# Mutational analysis of a minibinder against a Streptomyces PqqD family chaperone

The target was a lasso peptide biosynthesis PqqD family chaperone from Streptomyces.

Target sequence: MRFALPPHVTNTETEHGAVLLNEKTGRYWQANDAGARVLRCLLDGGTAETAAAALRPGDPKAYERALRDVRAMIDGLRDAGLVIS

Starting binder sequence: MKKEDIKQAEVVIVKNKNGKLLPIYSVTYEKDGEEYLAAFFIDDEGKLKASPTLKVKDNIGLYEIDPEEFEEPSEEDKKIFKYAIELIQ

Co-folded model of the target and the binder:
Amino acid sequence: MRFALPPHVTNTETEHGAVLLNEKTGRYWQANDAGARVLRCLLDGGTAETAAAALRPGDPKAYERALRDVRAMIDGLRDAGLVIS
Amino acid sequence: MKKEDIKQAEVVIVKNKNGKLLPIYSVTYEKDGEEYLAAFFIDDEGKLKASPTLKVKDNIGLYEIDPEEFEEPSEEDKKIFKYAIELIQ
């Protein structure tokens, strides 16, 4: 399953995060550094598992928390109409 | 609020509902062991406006911001913005 931005969604990656704009609604979302890294991973063909592993390498407890949070972020992205998957 | 509490700050240019480009100052700061996300902009009259502050949960955050819902900054917001500007330099 591959994630993509809809044509009307702009992802502006920054040094320490990202800002997403839905140009149809004029609404903005802000991602912190970890969230921007997750989004980049997903847009590059990654999965929730690969994104969580990259955020918390070598720590199974932190990985499980990260995976839960990544899946919640994916749900948020979909609910806001910010990604196609 | 101390300058060290500001963890990340940057300027992001966004397009508003009318297509006008708007610089948004995005700031991450720590308070009492929790991470918060704040946003600011300067309106057409040169006045600072501040977003409602959002608590970041579990280090992975995606939060909606709406420039039309930005408010007059509190004294704490003013300190956050001042330190953020110094960091962006």

All structures and changes in binding were computational predictions, and none was checked by experiment.

## Trial 1: P52K/L62Y

Binder loop residue P52 had no steady target contact, whereas L62, in strand 5, packed against target W29, M73 and L77. The predicted effect of P52K/L62Y was negative, and the starting design remained the incumbent. The mutant could not be placed reliably on the target. Tyrosine may have been too bulky or polar for this hydrophobic patch, although P52K could also have contributed.

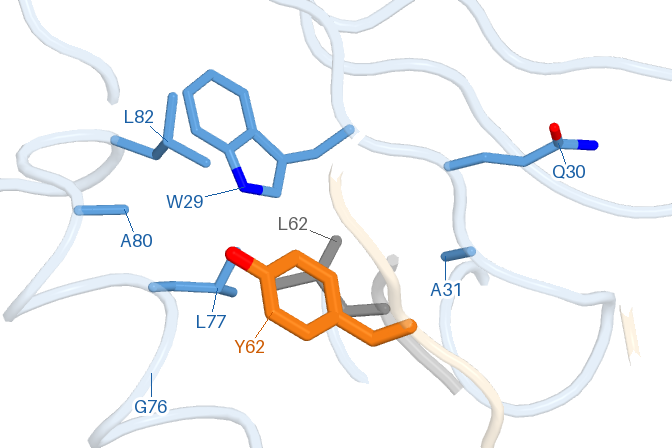
L62Y near target W29, A31 and L77, with the old side chain in gray, the new one in orange and target residues in blue. These views use one predicted model apiece and draw its polar contacts as dashes; the discussion ignores those that don't recur across predictions.

## Trial 2: V14R/L62A

These mutations replaced binder V14, which lay in strand 1 against target V19 and Y28, and shortened L62 beside target W29, M73 and L77. Predicted binding was reduced, and the pair was discarded. No dependable binding geometry emerged. Either a charge on a nonpolar surface or a cavity left by the leucine could have been responsible.

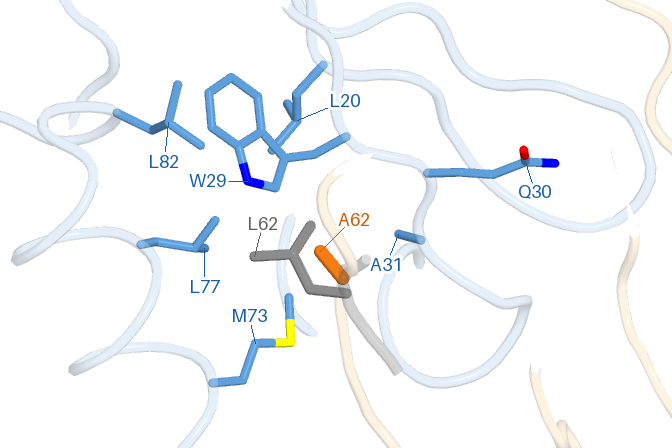
L62A near target W29, M73 and L77.

## Trial 3: F41H/I60V

Binder F41, in strand 3, made no consistent target contact, while loop residue I60 touched target A34, L55, A66, D69 and M73. The pair was predicted to be beneficial and became part of the incumbent. V60 kept target A34, D69 and M73 and exchanged L55 and A66 for V38, while H41 stayed off the interface. The smaller valine may have seated better against the target helices, but its effect was not isolated.

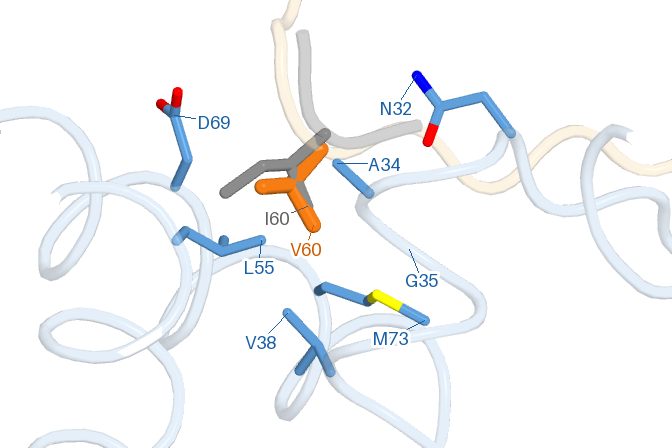
I60V among target A34, V38, D69 and M73.

## Trial 4: N16M/L62Y

In the incumbent, N16 in strand 1 grazed target G26, and L62 rested on target W29, A31 and L77. The double mutant was expected to be a weaker binder and was dropped. Its position on the target was uncertain. A second such result for L62Y, with a different partner mutation, suggested that the site accommodated tyrosine poorly.

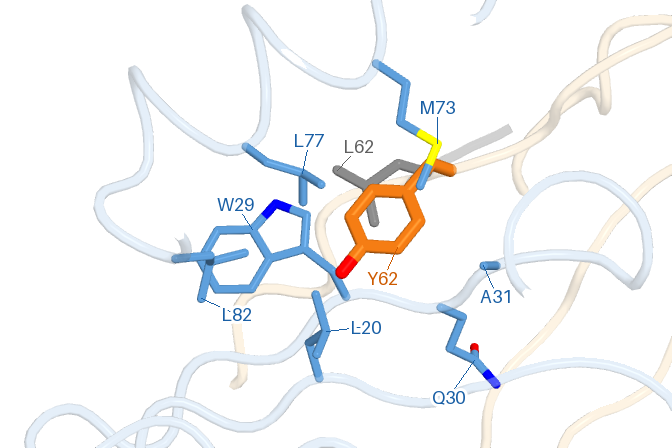
L62Y beside target W29, A31, M73 and L77.

## Trial 5: N16L/K17Y

Binder N16 brushed target G26, and the adjacent loop residue K17 lightly touched target E23, K24 and G26. The modelled interface deteriorated with N16L/K17Y, so neither was kept. L16 made only glancing contacts, whereas Y17 packed against target E23 and K24 and formed a backbone hydrogen bond with E23. Binder V14 lost its packing on target Y28, which may have outweighed these gains.

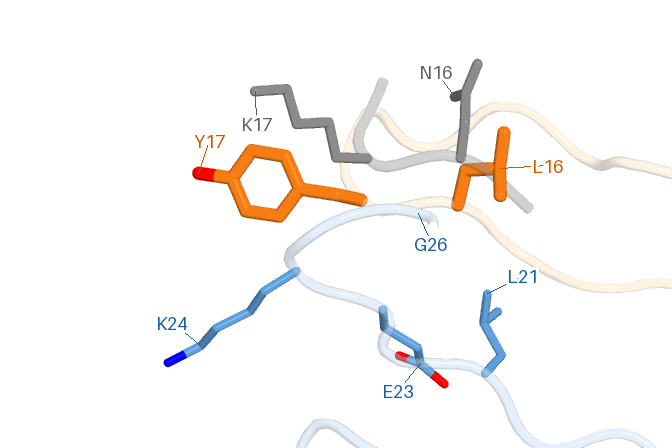
N16L/K17Y near target L21, E23, K24 and G26.

## Trial 6: E10M/V12I

Both mutations fell in binder strand 1, where E10 now only grazed target T14 and V12 contacted target V19. Predicted binding was improved, and both were carried forward. M10 packed against target T14, I12 reached target Y28 as well as V19, and binder Q8 gained hydrogen bonds to the backbone of target E15 and H16. Fuller nonpolar packing was a plausible cause, though neither mutation could be credited alone.

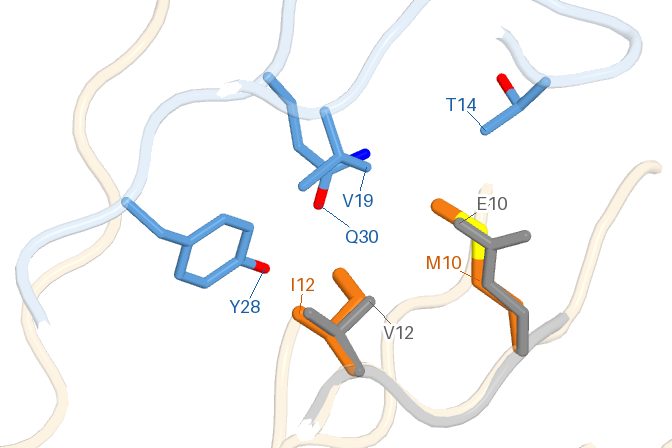
E10M/V12I near target T14, V19 and Y28, with the old binder superimposed on the new pose.

## Trial 7: K7H/I12L

In the same binder strand, K7 made marginal contact with target H16, and I12 bridged target V19 and Y28. K7H/I12L was predicted to be deleterious and was rejected. H7 remained peripheral, L12 kept only target V19, and binder Q8 lost its hydrogen bond to target H16. Isoleucine's branching near the backbone may have fitted this surface better than leucine's shape.

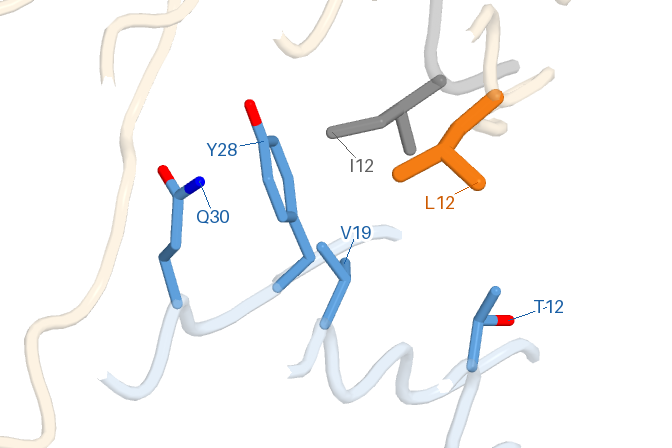
I12L beside target V19 and Y28.

## Trial 8: I24L/N59Q

Binder I24, in strand 2, lay against target Y28, and loop residue N59 made a backbone hydrogen bond to target N32. The predicted effect was negative, leaving the incumbent in place. Both new residues preserved those contacts. The cost may have been indirect: despite new packing elsewhere, binder Q8 lost its contacts with target H16, and I12 its packing on target Y28.

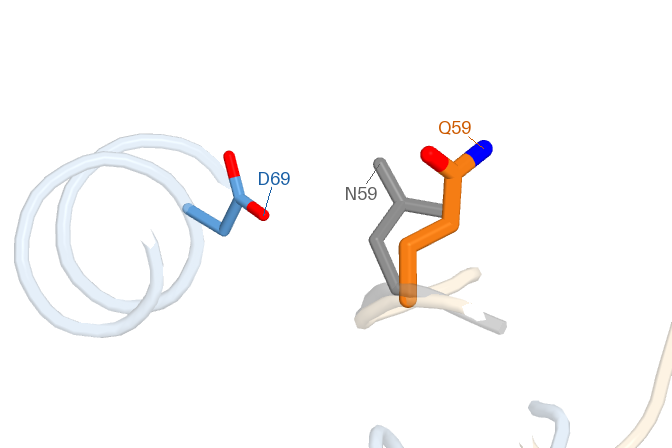
N59Q near target D69.

## Trial 9: S26E/Y63E

Binder S26, in strand 2, hydrogen-bonded to target Q30, and Y63, in strand 5, paired with the backbone of the same residue. Predicted binding was essentially unchanged, and the incumbent was retained. E26 lost the hydrogen bond and only skimmed target V19, Y28 and Q30. E63 preserved the backbone pairing, which needs no particular side chain and may explain the tolerance there.

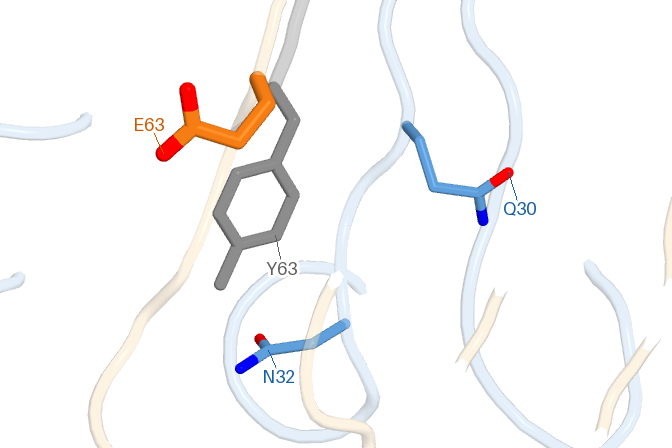
Y63E beside target Q30 and N32.

## Trial 10: M10E/N59D

This trial restored glutamate at binder M10, which packed against target T14, and added a charge at N59, which made a backbone hydrogen bond to target N32. Predicted binding was greatly improved, and the mutant became the incumbent. E10 hydrogen-bonded to target T14 and the E15 backbone and packed against H16. D59 kept the bond to target N32, although it lay near the like-charged target D69. Binder K15 also gained a salt bridge with target E23. A carboxylate accepts hydrogen bonds far better than methionine and probably suited this target loop, but the contribution of N59D was not separated.

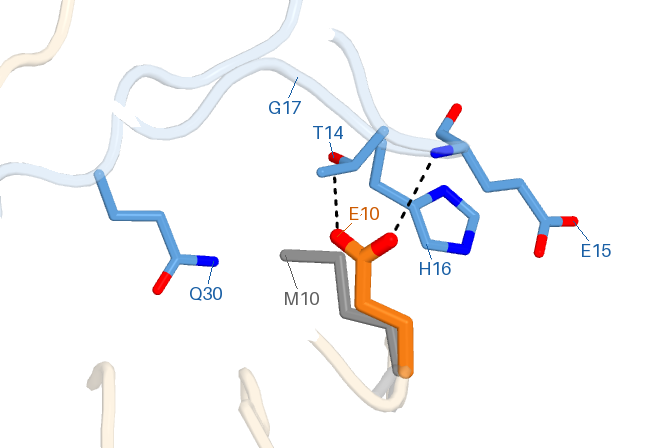
M10E near target T14, E15 and H16, with the old binder superimposed on the new pose.

## Trial 11: A50K/L87F

Neither binder A50, in strand 4, nor L87, in the helix, touched the target consistently. The mutant was expected to be a much weaker binder and was discarded. K50 and F87 also stayed off the interface, while packing was lost between binder I12 and target Y28 and between binder D66 and target R27. The contacts did not readily explain so large an effect; a disturbed binder fold was one possibility.

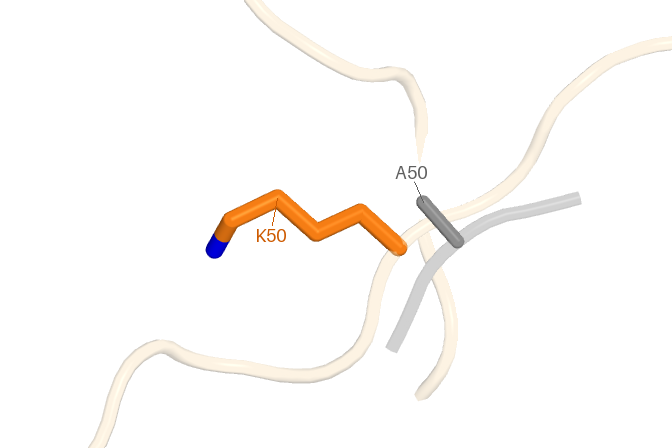
A50K, with no target residue close enough to be drawn.

## Trial 12: E10M/V60L

Binder E10 engaged target T14, E15 and H16, and V60 sat against target A34, D69 and M73. The predicted effect was strongly negative, and the incumbent stood. M10 retained only packing on target T14, and binder K15 lost its salt bridge. L60 additionally touched target G35, V38 and V70. The missing glutamate hydrogen bonds, crowding by leucine, or both may have outweighed the broader contact.

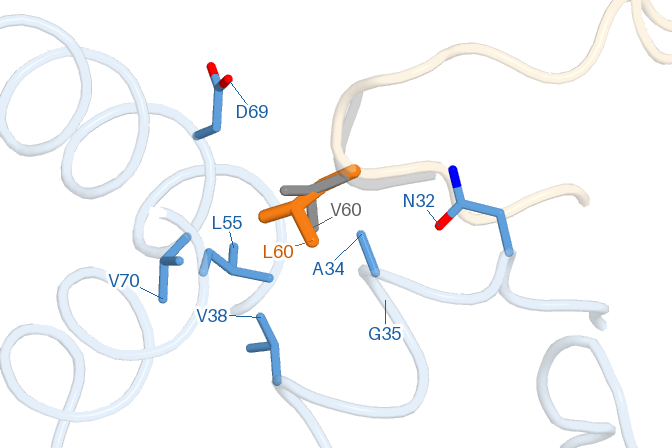
V60L among target A34, G35, V38, D69 and V70.

## Trial 13: D59E/L62P

Binder D59 made a backbone hydrogen bond to target N32, and L62 covered target W29, A31 and L77. The modelled interface deteriorated sharply, and the pair was dropped. E59 gained a salt bridge with target R56, and P62 touched target W29 and M73, but binder G61 lost its hydrogen bonds to target N32. Proline restricts the backbone and lacks an amide hydrogen, so it probably distorted the start of strand 5.

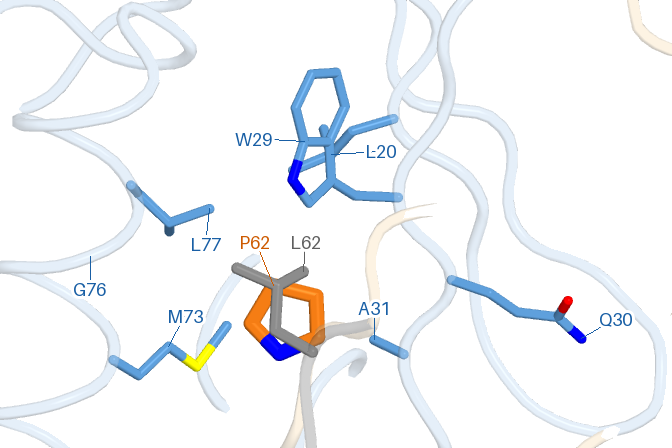
L62P near target W29, A31, M73 and L77.

## Trial 14: E10H/L37Y

Binder E10 hydrogen-bonded to target T14 and E15, while L37, in strand 3, contacted target Q30. E10H/L37Y was predicted to be highly deleterious and was not adopted. Y37 added a hydrogen bond to target Q30, but H10 merely packed against target T14, and binder I12 and K15 lost contacts. As in trial 12, removing the carboxylate may have loosened much of strand 1.

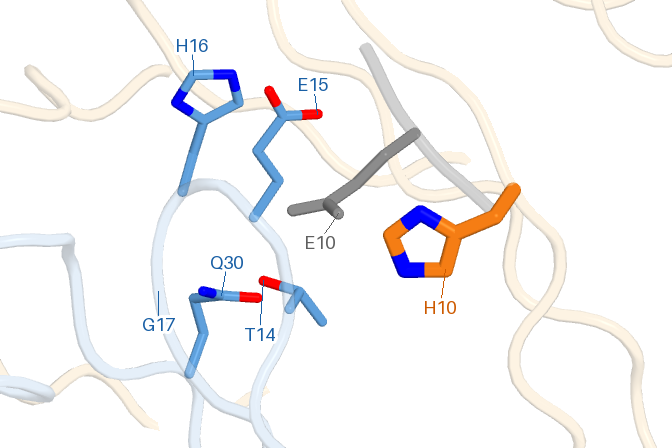
E10H beside target T14, E15 and H16.

## Trial 15: I12V/G61S

Binder I12 packed against target T14, V19 and Y28, and loop residue G61 bonded through its backbone to target N32. Predicted binding was reduced, so both mutations were set aside. S61 kept the backbone bonds and added a side-chain hydrogen bond to target N32. However, V12 no longer reached target Y28, and binder D66 lost its salt bridge with target R27. Reduced packing was a plausible cause, consistent with trials 6 and 7, though replacing glycine could also have strained the loop.

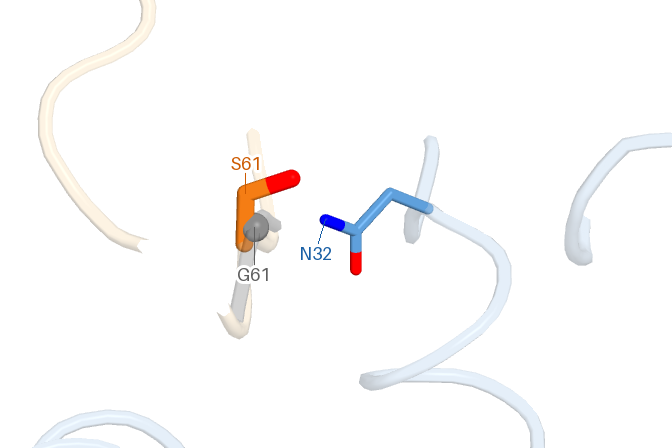
G61S beside target N32.

## Trial 16: V60D/E64N

Binder V60 contacted target A34, D69 and M73, while E64, in strand 5, formed a salt bridge with target R27 and lay against W29. The mutant was expected to be a far weaker binder and was rejected. D60 only grazed target A72 and M73, and binder D59 and G61 lost hydrogen bonding to target N32. N64 kept target W29 but replaced the salt bridge with a hydrogen bond. A carboxylate facing nonpolar residues and the acidic target D69 probably displaced the loop, and the lost charge pair may have added to the cost.

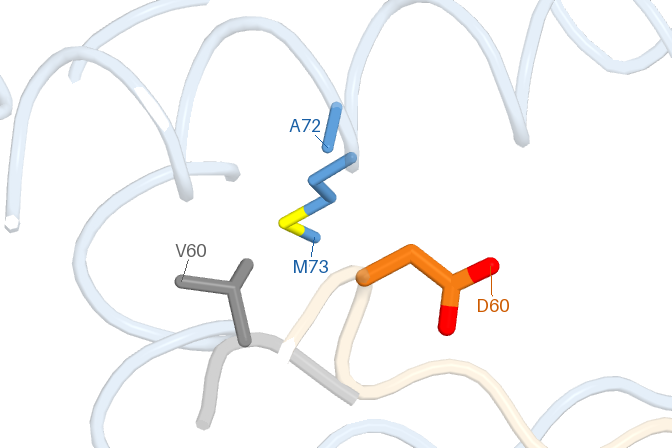
V60D near target A72 and M73, with the old binder superimposed on the new pose.

## Final design and target preferences

The best design was the incumbent from trial 10. It differed from the start by V12I/F41H/N59D/I60V, and its predicted binding was greatly improved, with a confidently modelled interface.

Final binder sequence: MKKEDIKQAEVIIVKNKNGKLLPIYSVTYEKDGEEYLAAFHIDDEGKLKASPTLKVKDDVGLYEIDPEEFEEPSEEDKKIFKYAIELIQ

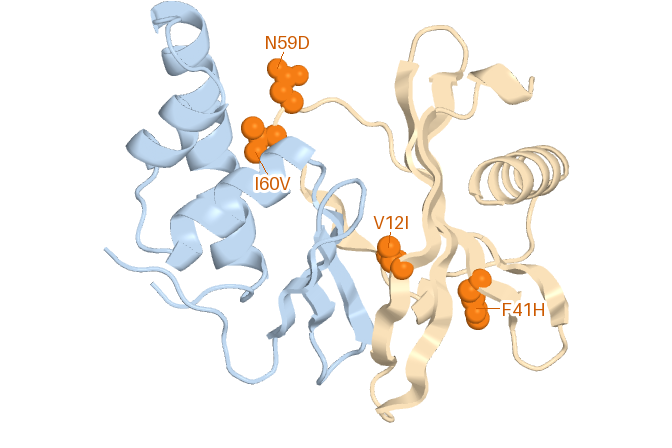
The final complex, with the target in pale blue, the binder in pale orange and side chains that differ from the start as orange spheres.

Because mutations were tested in pairs, preferences at single positions remained inferences. The predictions favored backbone pairing of binder G61, Y63 and I65 with target N32, Q30 and Y28, respectively. Around this pairing, they favored a compact hydrophobic valine at binder position 60 against the target helices and leucine at 62 against target W29 and L77, with acidic residues at 64 and 66 facing target R27. In binder strand 1, they favored glutamate at 10 to hydrogen-bond with the target T14–H16 loop and isoleucine at 12 to span target V19 and Y28. Binder V14 and I24 added nonpolar packing on target Y28, and K15 paired with target E23.

The predictions disfavored designs with tyrosine, alanine or proline at binder position 62, aspartate or leucine at 60, or leucine or valine in place of I12. Extra contacts generally did not compensate for disturbing these anchors, and positions away from the interface could not be assumed safe to change.